# Substitutions in a minibinder against an AsnC family regulator

The target was an AsnC family transcriptional regulator from Actinomycetes.

Target sequence: MSDRRPKKPQPAPVALDGTDLAILAALVEDGRMTNAALATRAGVAESTCAYRVRALMRSGVVESVRARLDLGALGRPIQAIIKVRLGSHNRDHVRSLYDKLVMVPGVLSVLHVGGDDDFLLHVAVPTPESLRDLILEHVTIYPVVRRTETQLVFEVREGRGVLP

Starting binder sequence: MKIIIDLEKSDDSKDEFNKLIAIQYKLMVALAKKFNADSASLTQEKNGVTLEIAKASTGESIKLVVEKSGDKIRITLTIDN

The two are predicted to dock like this:
């Protein structure tokens, strides 16, 4: 179970219609699409589109718009999944380690999972030596970490996502 | 094929074990590339590290286990075709 405490009450699920879904799909494809282009794509007037986009942003359905980086171009061609299994631990140990792991340079994301492992780290590093150093200096250095399993990632592709 | 190598007892066996662990990360990346593998993983525990490289299409695999027991280090290499 995630021990992550909500800082504010979570909003109710947002009711979305076909126009909203078309706008979201277009933004996922190109987050810098102009309102005019979005309106054309969704088949609505620009004023309607602007209102819908503002509402979607205010509701929090769109969490952020960000650049996606080519990791190989940044000199980080080696990707791996590091599975981390903790020994005897409690809620505070898990929270503390999670907060540290998300700050490690080279870590793209951290999943707190159920099952035999506790964390899955997706990392991108320049060299096998830097992979070793990341793991030894930031993961296995903690006594609560009983086992790690590092799997090389050979390819990453974006999935279809959740929009119709 | 299986090869077992036992290293002599040494006051520095912990340091030798740590050096062997460090090398495994380099071996994982290098062997995965040279072997054109579709599976490459390294499991690390306090007294053991296991490297597994495999190519499922051919059934070929390499497994390298380095274990520390007291002052002894055992290296086991298993190669399957």
């Amino acid at each position: 179970m995630s021990d992550r405490r909500p800082k504010k009450p979570q909003p109710a699920p947002v009711a979305l219609d076909g126009t909203d879904l078309a706008i979201l799909a277009a933004l996922v494809e190109d987050g810098r699409m102009t309102n005019a282009a979005l309106a054309t794509r969704a088949g609505v007037a620009e004023s309607t589109c602007a209102y819908r986009v503002r509402a979607l942003m205010r509701s929090g359905v769109v969490e952020s718009v960000r650049a996606r980086l080519d990791l190989g171009a940044l000199g980080r061609p080696i990707q791996a999944i590091i599975k981390v299994r903790l020994g005897s631990h409690n809620r505070d140990h898990v929270r503390s380690l999670y907060d540290k792991l998300v700050m490690v340079p080279g870590v793209l994301s951290v999943l707190h999972v159920g099952g035999d492992d506790d964390f899955l780290l997706h990392v991108a590093v320049p060299t096998p030596e830097s992979l070793r150093d990341l793991i030894l200096e930031h993961v296995t250095i903690y006594p609560v970490v009983r086992r790690t399993e590092t799997q090389l990632v050979f390819e990453v592709r974006e999935g279809r996502g959740v929009l119709p | 094929m299986k090869i077992i190598i036992d290293l002599e007892k040494s006051d520095d066996s912990k340091d030798e074990f740590n050096k062997l662990i460090a090398i495994q990360y380099k071996l994982m990346v290098a062997l995965a590339k040279k072997f054109n593998a579709d599976s490459a993983s390294l499991t690390q525990e306090k007294n053991g590290v296991t490297l597994e490289i495999a190519k499922a299409s051919t059934g070929e695999s390499i497994k390298l286990v380095v274990e520390k027991s007291g002052d002894k280090i055992r290296i086991t290499l298993t190669i399957d075709n």

None of these binders was made or assayed, so every structure and outcome is a computed prediction.

## Step 1: M28V and V29K

With M28V and V29K, the modelled interface deteriorated sharply, and the starting design remained the baseline. In the binder's first helix, Met28 had rested against target Thr150 and Leu152, and Val29 against target Ile78, Pro128 and Leu152. The variant could not be placed reliably on the target. A lysine probably suited this largely nonpolar patch poorly, although shortening residue 28 may also have mattered.

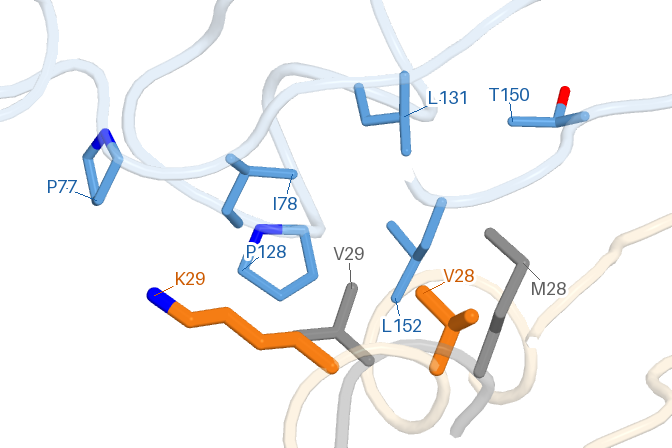
M28V and V29K, with old side chains in gray, new ones in orange, and target residues including Ile78, Pro128, Thr150 and Leu152 in blue. These views use one predicted model apiece and draw its polar contacts as dashes; the discussion ignores those that don't recur across predictions.

## Step 2: K26E and T43V

K26E and T43V improved the modelled interface and became part of the baseline. On the binder's helix, Lys26 had formed a salt bridge with target Glu129. Glu26 paired with target Arg132 instead and lay against Pro128 and Glu129, despite the latter's like charge. On the binder's second strand, Val43 kept threonine's contact with target Arg147 and added Glu149.

Elsewhere, binder Gln44 reached target Thr140, while binder Tyr25 and Ser41 lost their packing with target Leu131 and Gln151, respectively. The new charge pairing and valine's preference for strands could each have helped.

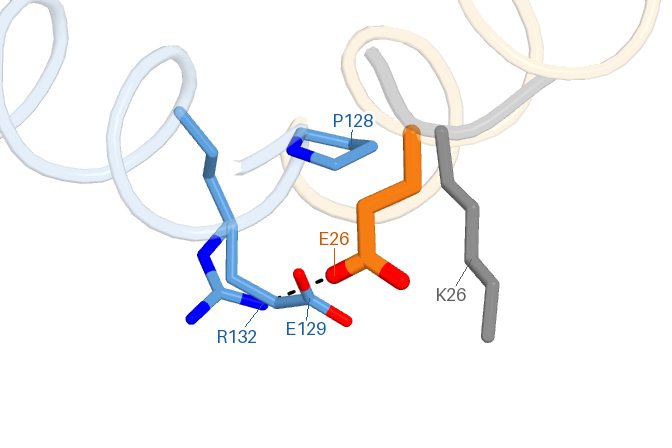
K26E beside target Pro128, Glu129 and Arg132.

## Step 3: Y25H and S41W

Under Y25H and S41W the modelled interface deteriorated, so neither was kept. On the binder's helix, His25 retained tyrosine's contacts with target Arg132 and Ile135. On its strand, Trp41 leaned on target Gln151, which serine had only grazed. Binder Glu26 also shifted its packing from target Pro128 to Arg132. The smaller, more polar histidine may have covered the target helix less well, or tryptophan may have been too bulky.

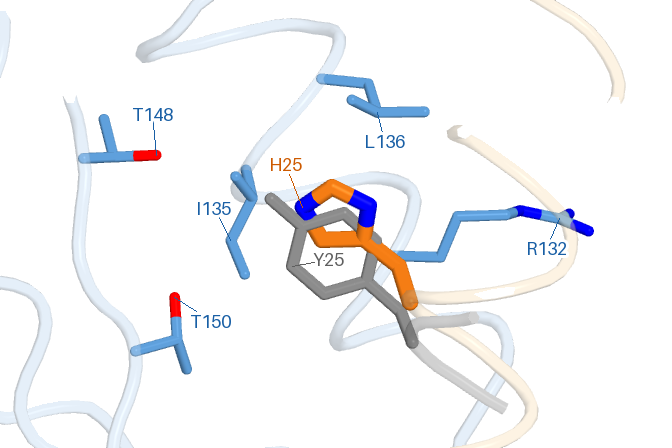
Y25H among target Arg132, Ile135, Leu136, Thr148 and Thr150.

## Step 4: K9P and Q44H

K9P and Q44H left the modelled interface about the same, and the baseline stood. Binder loop position 9 had no lasting target contact with either residue. Binder His44, like glutamine, touched target Thr140 and made a backbone hydrogen bond with Thr148, suggesting that another polar side chain of similar size could serve here.

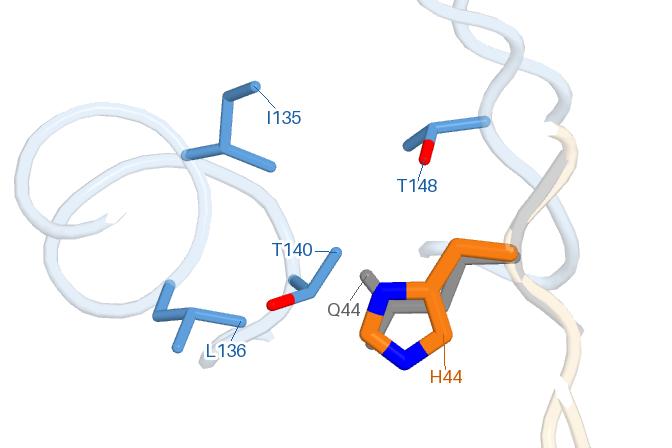
Q44H with target Ile135, Leu136, Thr140 and Thr148.

## Step 5: D38R and S39N

After D38R and S39N, the modelled interface deteriorated, and the pair was dropped. Both positions, at the beginning of the binder's second strand, only brushed target Phe154 before and after. The contacts did not explain the loss.

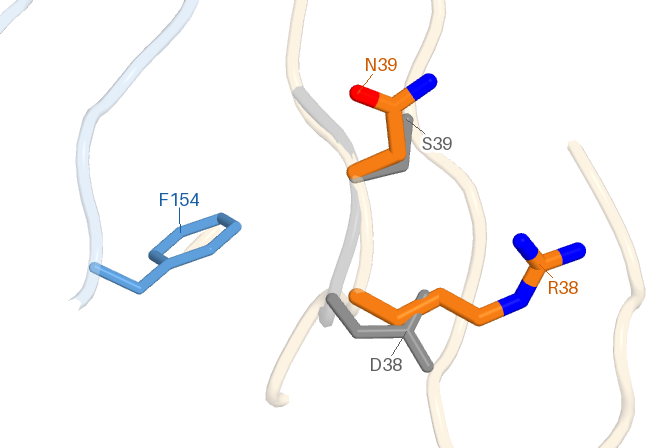
D38R and S39N near target Phe154.

## Step 6: A30R and S41V

When A30R and S41V were introduced, the modelled interface improved, giving a new baseline. Binder Ala30 had made no stable target contact, whereas Arg30 reached from the helix to target Pro128 and formed a salt bridge with Glu129. Binder Val41 settled against target Glu149 and Gln151, both scarcely touched by serine.

Binder Tyr25, Glu26 and Met28 gained packing with target Leu136, Arg132 and Gln151, respectively, while binder Val29 lost target Leu152. Arginine plausibly restored the positive partner that target Glu129 had lost in step 2, and valine may have firmed up the strand, but their contributions could not be separated.

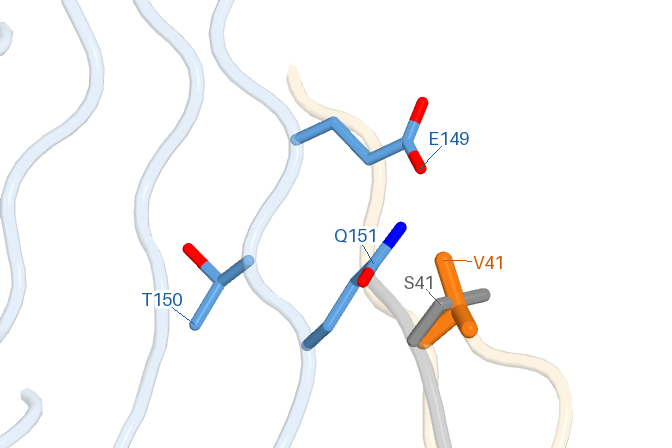
S41V opposite target Glu149, Thr150 and Gln151.

## Step 7: A22G and T78E

A22G and T78E made little difference to the modelled interface and were not retained. On the binder's helix, Ala22 had rested on target Arg132, while glycine only skimmed Arg132 and Leu136. Binder Met28 also lost its packing with target Gln151, so neither contact appeared essential. Binder position 78, on the fifth strand, stayed outside the interface.

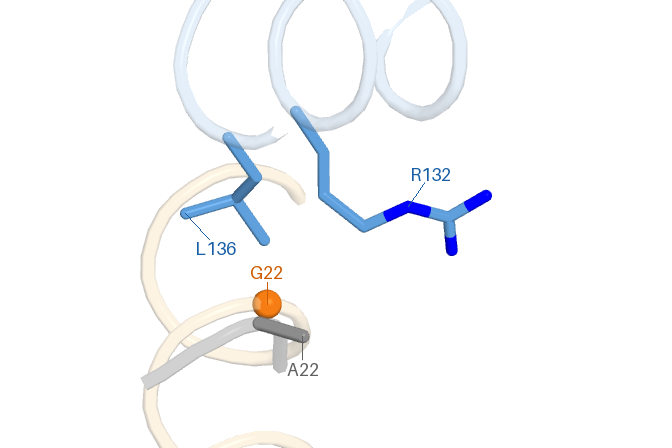
A22G near target Arg132 and Leu136.

## Step 8: E8N and N18L

With E8N and N18L, the modelled interface held roughly steady, and the baseline was unchanged. Neither binder loop position 8 nor helix position 18 engaged the target consistently, before or after substitution.

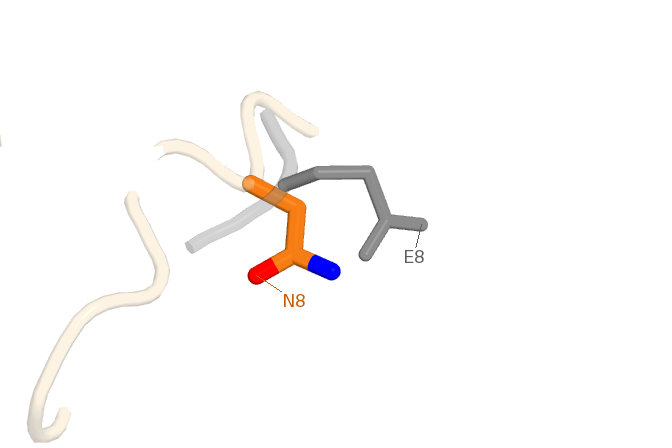
E8N, with no target residue near enough to show.

## Step 9: E26T and A37H

E26T and A37H caused the modelled interface to deteriorate markedly and were discarded. Binder Thr26 kept only the contact with target Pro128, giving up Glu129 and the salt bridge to Arg132. Binder loop residue 37 grazed target Phe154 as either alanine or histidine. Binder Val29 regained target Leu152, and binder Met28 lost target Gln151. The missing salt bridge offered one explanation, but a larger residue in the loop could also have been costly.

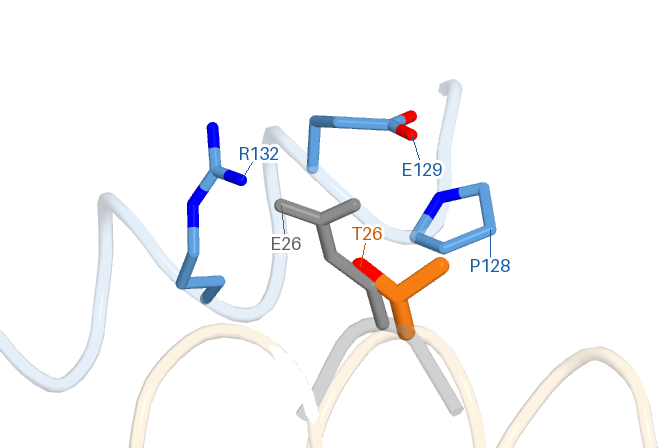
E26T beside target Pro128, Glu129 and Arg132.

## Step 10: L42K and Q44L

Following L42K and Q44L, the modelled interface deteriorated severely, leaving the baseline in place. Binder Leu42 and Gln44 had paired through backbone hydrogen bonds with target Thr150 and Thr148, but the variant had no dependable bound arrangement. Side chains help hold a strand in position for such bonds, so a charge at 42 or a nonpolar residue at 44 may have disturbed the pairing indirectly.

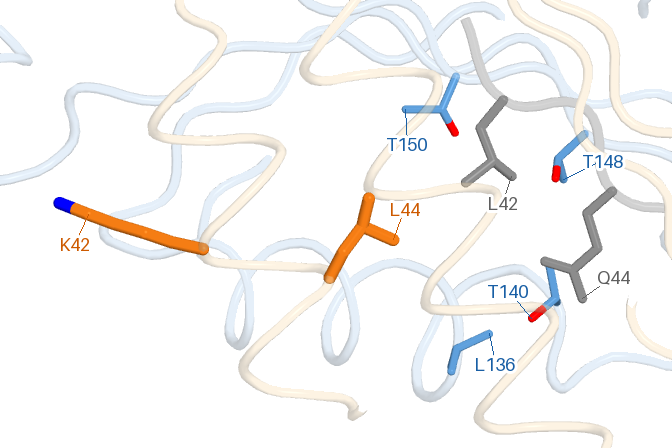
L42K and Q44L superimposed on the earlier design's pose, with target Leu136, Thr140, Thr148 and Thr150.

## Step 11: A32F and L42M

The pair A32F and L42M was rejected because the modelled interface deteriorated greatly. On the binder's helix, Ala32 had hardly touched target Leu152, whereas Phe32 pressed against Leu152 and Phe154. Binder Met42 preserved the backbone bond to target Thr150, and binder Val29 regained target Leu152. Added contact was thus no guarantee of improvement. The ring may have crowded the site, or flexible methionine may have supported the strand less well than leucine.

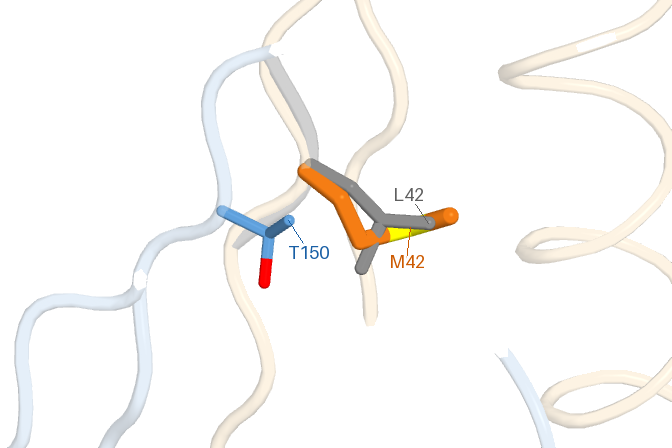
L42M opposite target Thr150.

## Step 12: K2H and K33A

K2H and K33A had no appreciable effect on the modelled interface and were not carried forward. Binder positions 2, on the first strand, and 33, on the helix, lacked persistent target contacts in both designs.

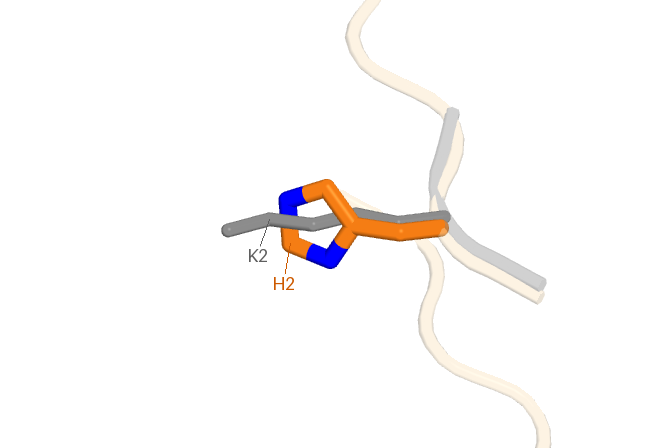
K2H, with no target residue close enough to appear.

## Step 13: E26K and Q44R

With E26K and Q44R, the modelled interface deteriorated, and the baseline was kept. Binder Lys26 still touched target Pro128, Glu129 and Arg132, but like charges now replaced the salt bridge with Arg132. Binder Arg44 retained glutamine's contacts and added a hydrogen bond to target Thr140, while binder Met28 lost target Gln151. Repulsion at position 26 was a plausible cause, although a cost from Arg44 could not be excluded.

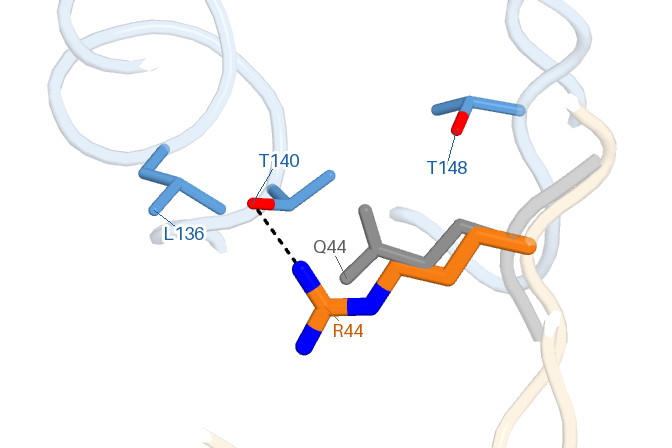
Q44R with target Leu136, Thr140 and Thr148.

## Step 14: A37W and K46H

A37W and K46H brought a steep deterioration in the modelled interface and were set aside. Before and after, these binder loop residues only grazed target Phe154 and Arg146, respectively. Binder Val29 and Ala32 gained packing with target Leu152 and Phe154, and binder Met28 lost target Gln151. These shifts did not readily explain the result. Together with step 9, however, it suggested that binder position 37 needed a small side chain.

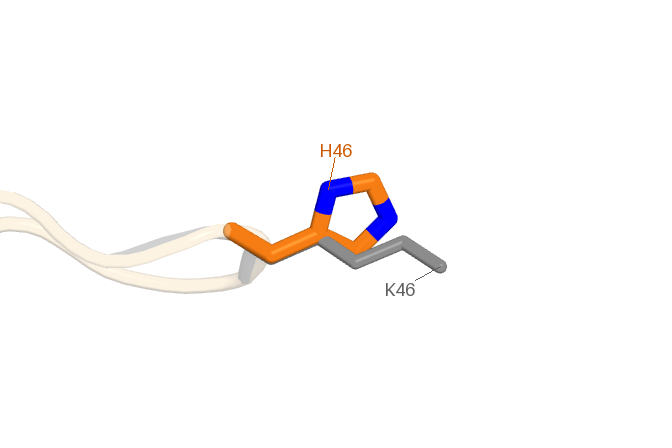
K46H, with no target residue within drawing range.

## Step 15: E8D and Q44F

Once E8D and Q44F were made, the modelled interface deteriorated, and neither was adopted. Binder position 8 remained outside the interface, and binder Phe44 kept the contact with target Thr140 and the backbone bond to Thr148, so the contacts gave no explanation. Since position 8 had tolerated asparagine, the likelier cause was a nonpolar ring replacing glutamine beside a polar threonine.

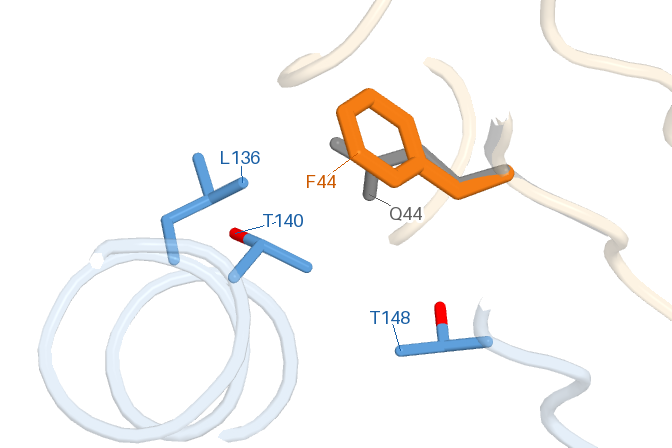
Q44F with target Leu136, Thr140 and Thr148.

## Step 16: I3E and A22G

I3E and A22G left the modelled interface essentially unchanged, and the baseline stayed. Binder position 3, on the first strand, made no regular target contact either way. Gly22 again loosened the binder's contact with target Arg132, and binder Tyr25 and Met28 lost packing with target Leu136 and Gln151, apparently at little cost.

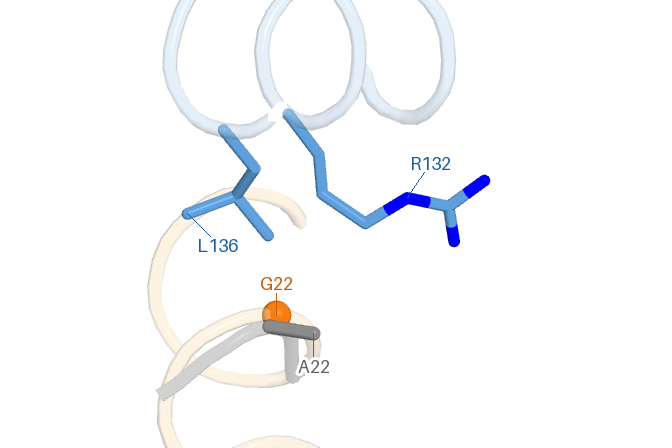
A22G alongside target Arg132 and Leu136.

## The final design and what the target favored

The best design came from step 6 and carried K26E, A30R, S41V and T43V. Its modelled interface was greatly improved over the start and was predicted with confidence.

Final binder sequence: MKIIIDLEKSDDSKDEFNKLIAIQYELMVRLAKKFNADSAVLVQEKNGVTLEIAKASTGESIKLVVEKSGDKIRITLTIDN

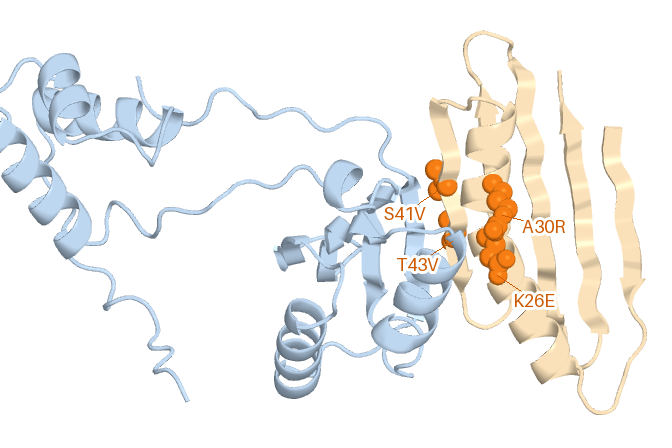
The final complex, with the target in pale blue, the binder in pale orange and side chains that differ from the start as orange spheres.

The predictions favored a binder strand paired with the target through backbone bonds from binder Ala40, Leu42 and Gln44 to target Leu152, Thr150 and Thr148. Along this strand they favored valines at 41 and 43, leucine at 42, and a moderately sized polar residue, glutamine or histidine, at 44. Binder Glu45, which was never varied, added a salt bridge to target Arg147.

On the binder's helix, the favored design placed aromatic Tyr25 against target Arg132, Ile135 and Leu136, and nonpolar Met28 and Val29 over the patch around target Ile78, Pro128 and Leu152. An acid at binder position 26 and a base at 30 complemented target Arg132 and Glu129.

The predictions disfavored binder variants with lysine at 29 or 42, large rings at 32, 37 or 41, nonpolar residues at 44, or no acid at 26, as well as the D38R and S39N combination. Because every substitution came paired with another, these preferences for individual positions remained inferences.